Designing a nanobody against a Streptomyces ANTAR domain protein

This site on a Streptomyces ANTAR domain-containing protein mixes charged, polar and hydrophobic side chains across helices and loops. A binder has to cover the greasy groups while replacing the hydrogen bonds that polar groups lose when water is displaced.

Target sequence: MSESEPERILHLQEEVDQLKEAIASHAVVDQAIGMVVALGRVSPDEGWAVLKEVSQHTNIKLRNVADLILVWGRSGDMPPEIRAELADALERYGPTQIPGAPPAG

Starting nanobody (VHH): QVQLQESGGGLEQAGDSLRLSCAASGLTSSNYYMGWFRQAPGKEREFVAYIFWRGGNTYYTNSVKGRFTISRDNAKNTVYLQMNSLKPEDTAVYYCARAGLRGDPLIEEGYDYWGQGTQVTVSS

Backbone model:
């Protein structure tokens, strides 16, 4: 027990900040997964895999790939290198029928 | 080469507003984040807000949501931080910074170019 009370308070504040950052990054990724599910007709697990694959192949942080996908969904403006990787990944993963769900129209 | 210069800092009273500017030069694409960080005396530099230049996506730390607005002017290559309803706890040196797509824009380690900072002081 070498940590003083002020040091413990600072450490806990740092942990809270790290947790808030993680929550924010997950939210953006979740939003992008939802867009990939809707546009690519894939399951949520496949949407996650698509994002992960695009991130790995482009060497772009996963959360930043999510931002690019959100921009694409809003404006249609996406860099060619991420668009090509996204299309390639969707070609391999989708379309997928979700068990029990009706096909989209 | 990328160069960033903040301006607009000053002394304000609680409840007042202030707009910071960050002029950027040497940027060759739109695939980057511009961020604002701040450092109060004796504290680590902390994230305030970012904007993704290409898409205009923004994000704010919780303590400034609803009070601060980050925006951009493409023609001037300038990012702004509009700070409304200022509080004494907003007192800090504010830094403008740039991160590429390989950096996490929520943390200072994700940023590869930094301005020199501008002082904002808020008195009660």
């Amino acid at each position: 027990m070498s940590e003083s009370e002020p040091e413990r308070i600072l450490h806990l504040q740092e942990e809270v900040d790290q947790l808030k950052e993680a929550i924010a990054s997950h939210a953006v990724v979740d939003q992008a997964i939802g867009m990939v599910v809707a546009l690519g007709r894939v399951s949520p697990d496949e949407g996650w895999a698509v994002l992960k694959e695009v991130s790995q192949h482009t060497n772009i942080k996963l959360r930043n790939v999510a931002d690019l996908i959100l921009v694409w969904g809003r404006s249609g403006d996406m860099p060619p290198e991420i668009r090509a990787e996204l299309a390639d990944a969707l070609e391999r993963y989708g379309p997928t029928q979700i068990p029990g769900a009706p096909p989209a129209g | 080469q990328v160069q960033l210069q903040e301006s607009g800092g000053g002394l304000e009273q609680a409840g007042d507003s202030l707009r910071l500017s960050c002029a950027a030069s040497g940027l060759t694409s739109s695939n980057y984040y511009m961020g604002w960080f701040r450092q109060a005396p004796g504290k680590e530099r902390e994230f305030v807000a970012y904007i993704f230049w290409r898409g205009g996506n923004t994000y704010y730390t919780n303590s400034v949501k609803g009070r601060f607005t980050i925006s951009r002017d493409n023609a001037k290559n300038t990012v702004y931080l509009q700070m409304n309803s200022l509080k004494p706890e907003d007192t800090a040196v504010y830094y403008c910074a740039r991160a590429g797509l390989r950096g996490d824009p929520l943390i200072e380690e994700g940023y590869d170019y930094w301005g020199q900072g501008t002082q904002v002081t808020v008195s009660s």

Numbering is sequential along each chain, with no antibody scheme applied. All structures and binding outcomes here are computed predictions, and none has been measured.

In the starting model, binder Y33 in CDR1 hydrogen-bonds to target N64 and D67. In CDR2, F52 rests on target L68 and V71, and N57 hydrogen-bonds to target D67 and R74. CDR3 runs along the target from N59 to N64, using both side chains and backbone. Each trial makes one or more swaps in the parent, the best design so far.

Trial 1. In terms of binding the target, L101W+I107T is predicted to make the binder inferior to the parent. Binder L101 sits against target I60 and L68, with backbone hydrogen bonds to K61 and N64, while binder I107 only grazes target E21. The variant has no reliable bound pose. Tryptophan may be too bulky, but this pair cannot separate the two swaps, and both are dropped.

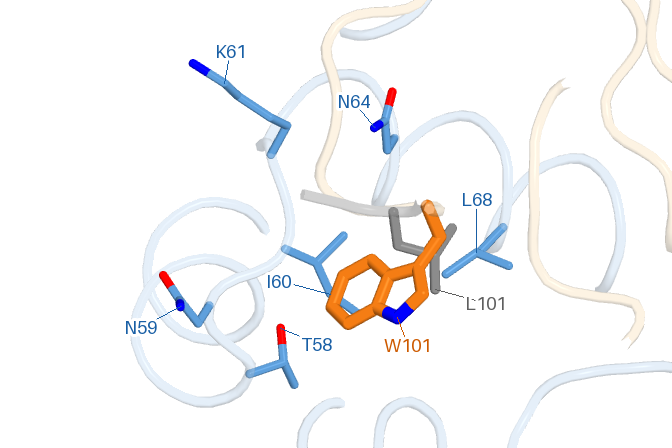
L101W, overlaid on the parent's pose near target I60, K61, N64 and L68, with the old side chain gray, the new one orange and target residues blue. Dashes in these pictures mark polar contacts in a single prediction; the description keeps to bonds found in a majority of the models.

Trial 2. With G55S+R102N, predicted binding suffers. In the parent, the G55 backbone hydrogen-bonds to target R74, and binder R102 lies against target N59. The variant cannot be placed with confidence, so either change could be responsible, and neither is kept.

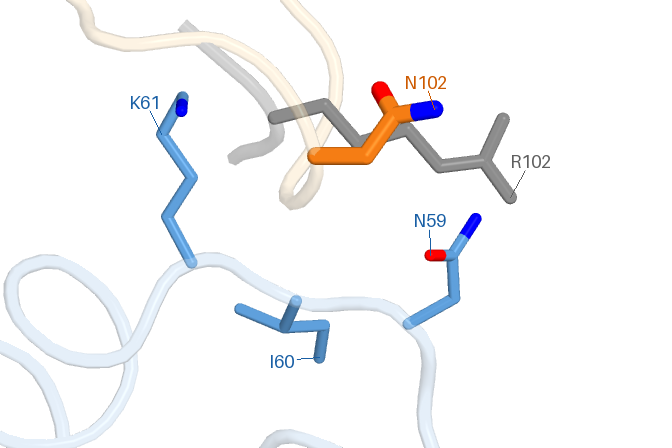
R102N beside target N59, I60 and K61.

Trial 3. With G55R installed, the design is expected to be an inferior binder. The pose becomes uncertain, but the parent suggests possible causes. Arginine brings positive charge close to target R74, and losing glycine's flexibility may strain the backbone that bonds to it. Glycine stays.

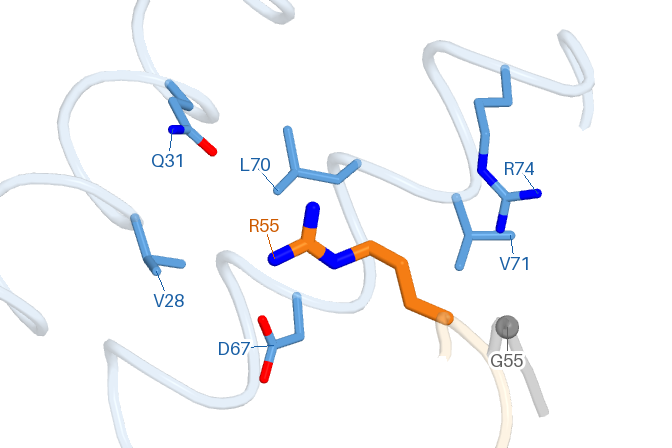
G55R with target D67, L70, V71 and R74.

Trial 4. L101D leaves the binder inferior to the parent in modelled binding. Leucine covers target I60 and L68, and no dependable pose emerges for aspartate. Burying a carboxylate against those hydrocarbon side chains would probably cost it its water with little in return. The swap is discarded.

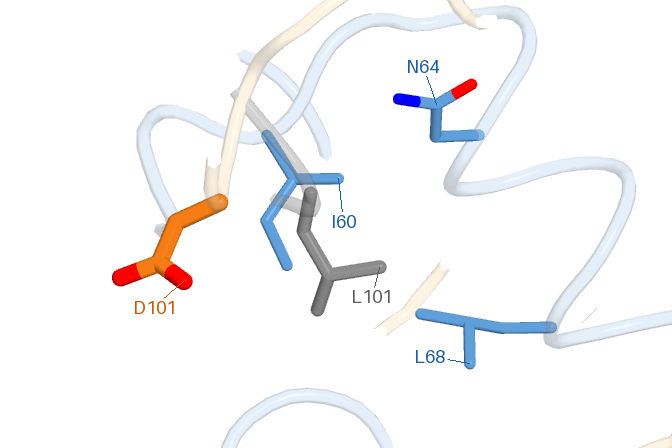
L101D, overlaid on the parent's pose, with target I60, N64 and L68.

Trial 5. In the case of I107N, computed binding suffers. Binder I107 makes only glancing contact with target E21, yet the variant has no well-defined pose. The contacts do not explain this result, and isoleucine is retained.

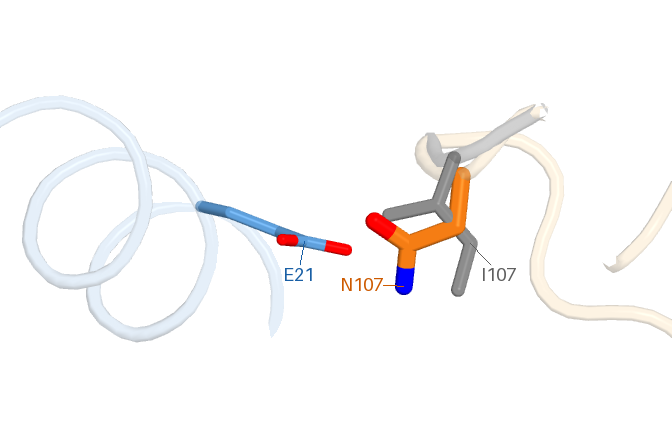
I107N, overlaid on the parent's pose, near target E21.

Trial 6. With L101I in place, the nanobody is predicted to be a poorer binder. Isoleucine matches leucine in size and greasiness, but the variant finds no secure placement. Branching next to the backbone may spoil the fit against target I60 and L68, or disturb the backbone bonds to K61 and N64. The parent stands.

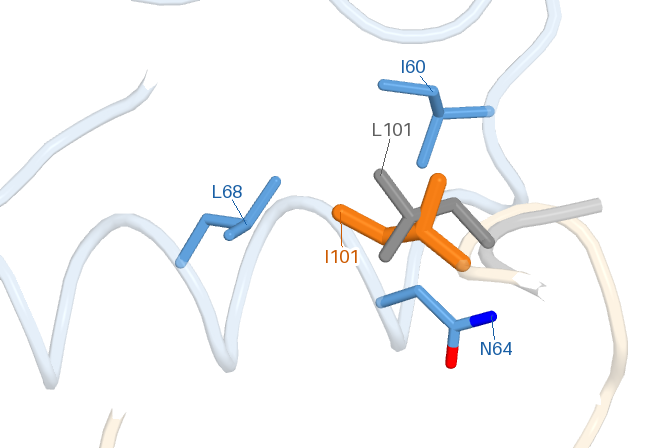
L101I, overlaid on the parent's pose, with target I60, N64 and L68.

Trial 7. For binding the target, L101F is expected to make the design inferior to the parent. Phenylalanine offers target I60 and L68 a larger, flat surface, and again the pose is unresolved. Since charged, branched and aromatic replacements all fall short, this position seems to need leucine's particular shape. L101 remains.

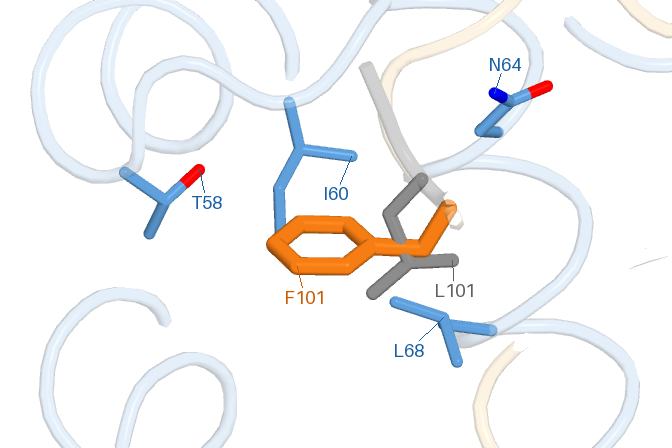
L101F, overlaid on the parent's pose, with target T58, I60, N64 and L68.

Trial 8. With R54F, predicted binding improves. Binder R54 forms a salt bridge with target D77 and touches P79, whereas phenylalanine lies across V71, D77, M78 and P79. An exposed salt bridge competes with water and often contributes little, so covering this largely nonpolar patch is plausibly worth more. The R54F design becomes the parent.

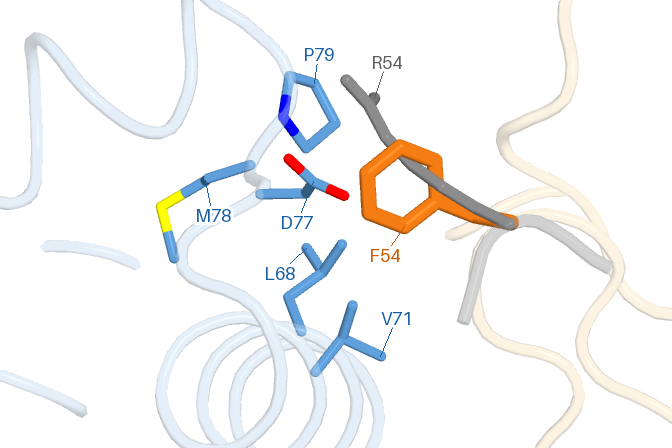
R54F among target L68, V71, D77, M78 and P79.

Trial 9. With F54N installed, the design is modelled as an inferior binder. The small, polar asparagine only brushes target V71 and D77, giving up the ring's broad packing. The backbone hydrogen bond between binder L101 and target K61 also disappears, suggesting that the ring helps seat other parts of the interface. F54 is kept.

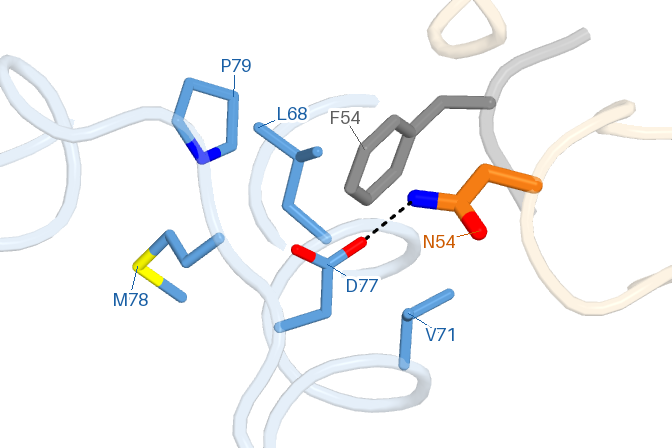
F54N among target L68, V71, D77, M78 and P79.

Trial 10. In terms of predicted binding, Y50V+R102H makes the binder superior to the parent. Binder Y50 hydrogen-bonds to target R63, while valine makes no lasting contact. Histidine keeps arginine's packing against target N59 and adds a hydrogen bond to its backbone. Meanwhile, binder Y59 leaves target A24 to lie against D67 and hydrogen-bond to it. The new bonds may outweigh the lost one, but neither swap is tested alone. Both carry forward.

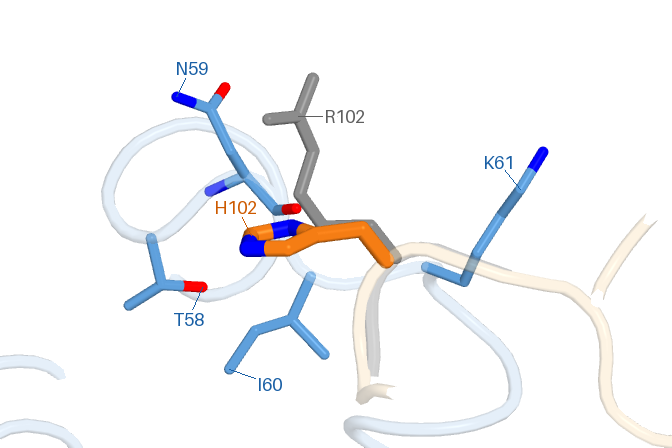
R102H beside target T58, N59, I60 and K61.

Trial 11. As for D104W, computed binding suffers badly. Binder D104 lies at the fringe of target K61 and R63, and the variant has no trustworthy pose. Aspartate may complement those positive charges even without close contact, or tryptophan may simply not fit. The swap is rejected.

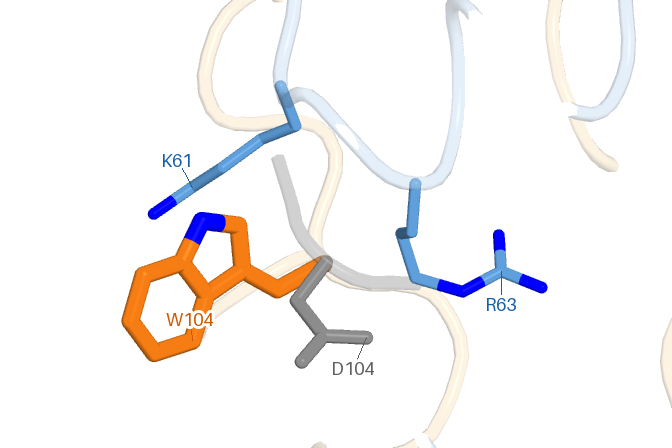
D104W, overlaid on the parent's pose, near target K61 and R63.

Trial 12. With G103N installed, the design is predicted to be a roughly equivalent binder. Both residues hydrogen-bond to target N64 through the backbone, which probably explains why the added side chain matters little. With no clear gain, the parent keeps G103.

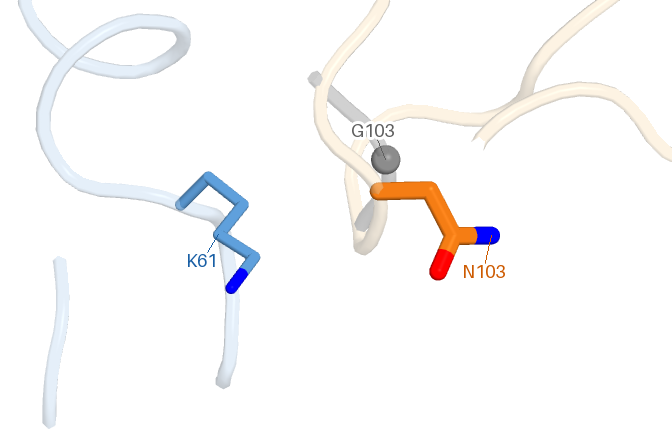
G103N near target K61.

Trial 13. In modelled binding, Y33T makes the binder far inferior to the parent. Tyrosine both presses against target N64 and D67 and hydrogen-bonds to them, while the variant cannot be positioned reliably. Threonine also has a hydroxyl, but is probably too short to reach the same partners. Y33 stays.

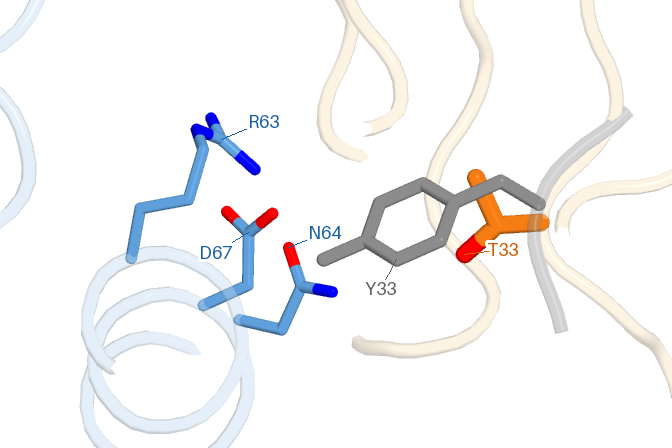
Y33T, overlaid on the parent's pose, with target R63, N64 and D67.

Trial 14. With N31L, predicted binding improves. Asparagine scarcely reaches target P79, whereas leucine settles against it. Proline's ring is a nonpolar surface, so leucine likely extends the hydrophobic contact that binder F54 already makes there. N31L joins the parent.

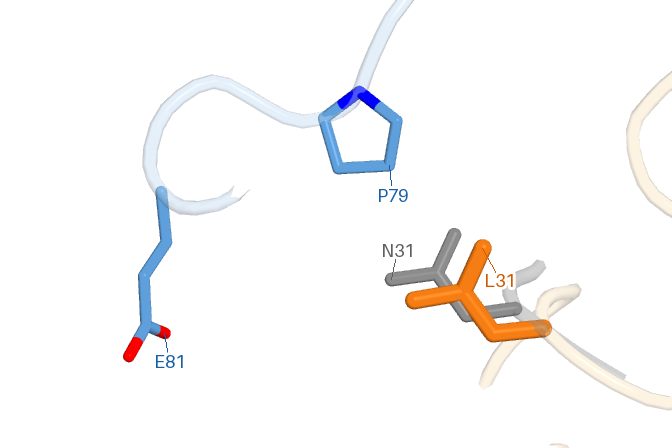
N31L near target P79 and E81.

Trial 15. Carrying E109K, the nanobody is expected to be about an equivalent binder. Neither glutamate nor lysine makes persistent contact with the target, which is consistent with even a charge reversal having little effect. The swap is not adopted.

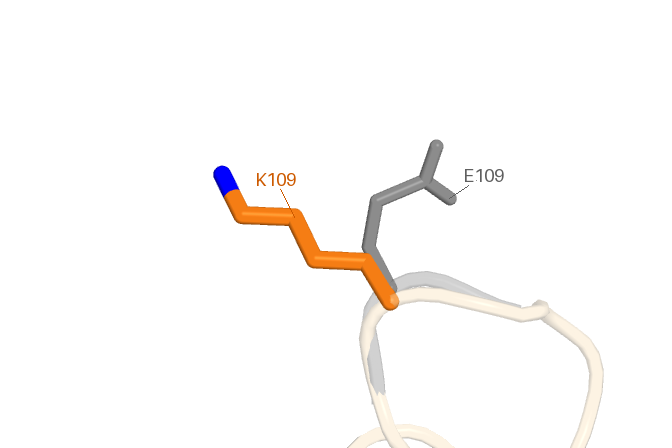
E109K, with no target residue close enough to be drawn.

Trial 16. For binding the target, Y33N is predicted to make the design far inferior to the parent. In this parent, Y33 hydrogen-bonds to target R63 as well as N64 and D67. Asparagine, like threonine, yields no convincing pose. Polarity alone appears insufficient without the ring's reach and packing surface, and tyrosine is retained.

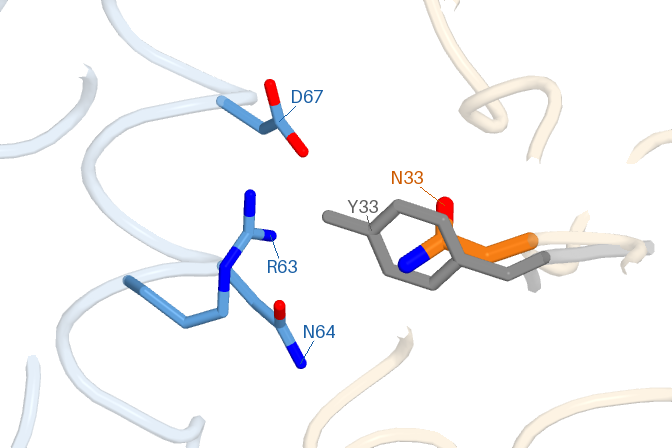
Y33N, overlaid on the parent's pose, with target R63, N64 and D67.

Trial 17. In the case of P105E, modelled binding suffers severely. Proline rests against target R63. Glutamate forms a salt bridge with that arginine, but also sits near the like charge of target D67. Binder Y33 loses its bond to R63, although binder Y59 gains contact with target V28. Repulsion and the loss of proline's rigidity may outweigh the salt bridge, so a new charge has to be judged against all its neighbours. P105 remains.

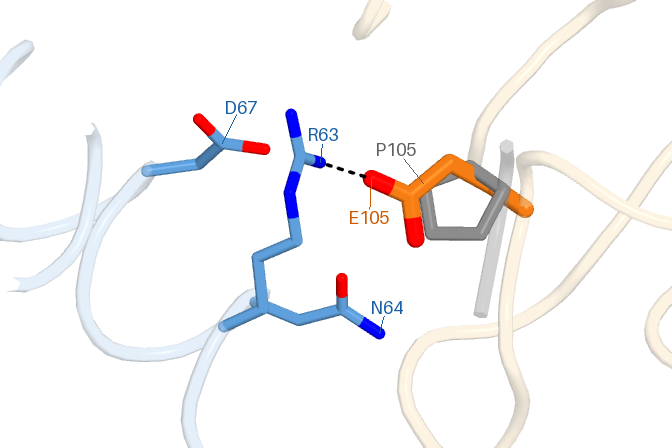
P105E with target R63, N64 and D67.

Trial 18. With G55T+G100A installed, the design is computed to be a far inferior binder. Binder G55 bonds to target R74 through its backbone, and binder G100 lightly touches target N64. The variant has no settled pose. Either glycine may permit a turn or close approach that a side chain obstructs, but their effects cannot be separated here. Both swaps are dropped.

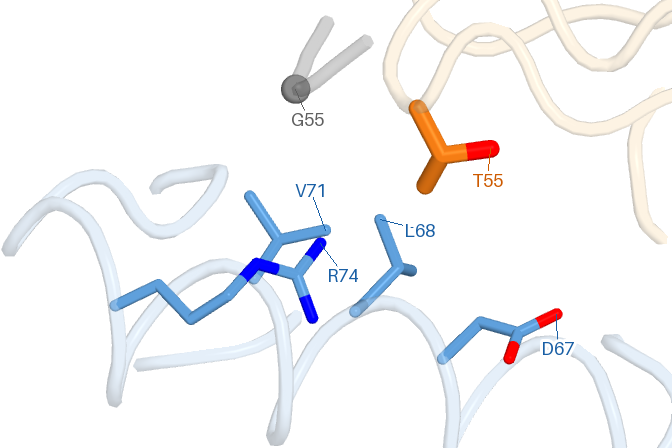
G55T with target D67, L68, V71 and R74.

Trial 19. In terms of predicted binding, F52S+G103D leaves the binder far inferior to the parent. Binder F52 covers target D67, L68 and V71, whereas serine only skims D67. Binder D103 preserves the backbone bond to target N64, but binder Y33 loses its bond to target R63. Lost aromatic packing is a plausible cause, particularly as position 103 tolerates asparagine, yet aspartate's charge could also contribute. Neither swap is kept.

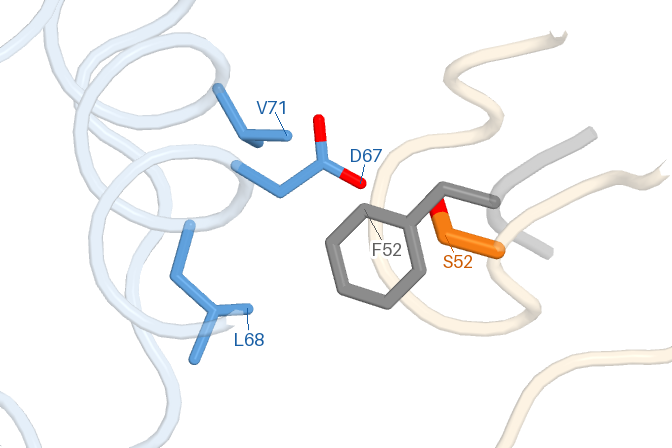
F52S with target D67, L68 and V71.

The best design overall carries N31L+Y50V+R54F+R102H. It is predicted to bind far better than the starting nanobody, and its interface is modelled with confidence.

Final sequence: QVQLQESGGGLEQAGDSLRLSCAASGLTSSLYYMGWFRQAPGKEREFVAVIFWFGGNTYYTNSVKGRFTISRDNAKNTVYLQMNSLKPEDTAVYYCARAGLHGDPLIEEGYDYWGQGTQVTVSS

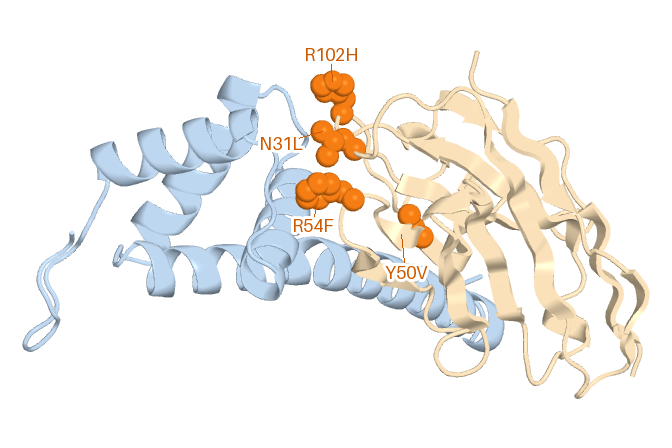
The whole final complex, with the target pale blue, the binder pale orange and side chains that differ from the start shown as orange spheres.

The predictions favor a binder that covers the target's nonpolar patch at L68, V71, M78 and P79 with hydrophobic side chains. Aromatic rings at binder positions 52 and 54 do this, with leucine at 31 extending the cover at P79. At position 54, phenylalanine is preferred even to an arginine that forms a salt bridge.

Around target R63, N64 and D67, they favor tyrosine at binder position 33, which combines reach, packing and hydrogen bonding. Binder N57 and Y59 add bonds to target D67, and binder P105 rests on R63. Along the target's N59 to K61 loop, the preferred design has leucine at 101, packing against I60 and pairing backbones with K61. It also has histidine at 102, though the benefit is seen only together with valine at 50.

The models argue against short polar residues at binder positions 33 and 54, replacing L101 even with a close relative, arginine in place of G55, tryptophan at 104, asparagine at 107, and a negative charge at 105 beside target D67. Asparagine at 103 and lysine at 109 are tolerated, but bring no predicted gain.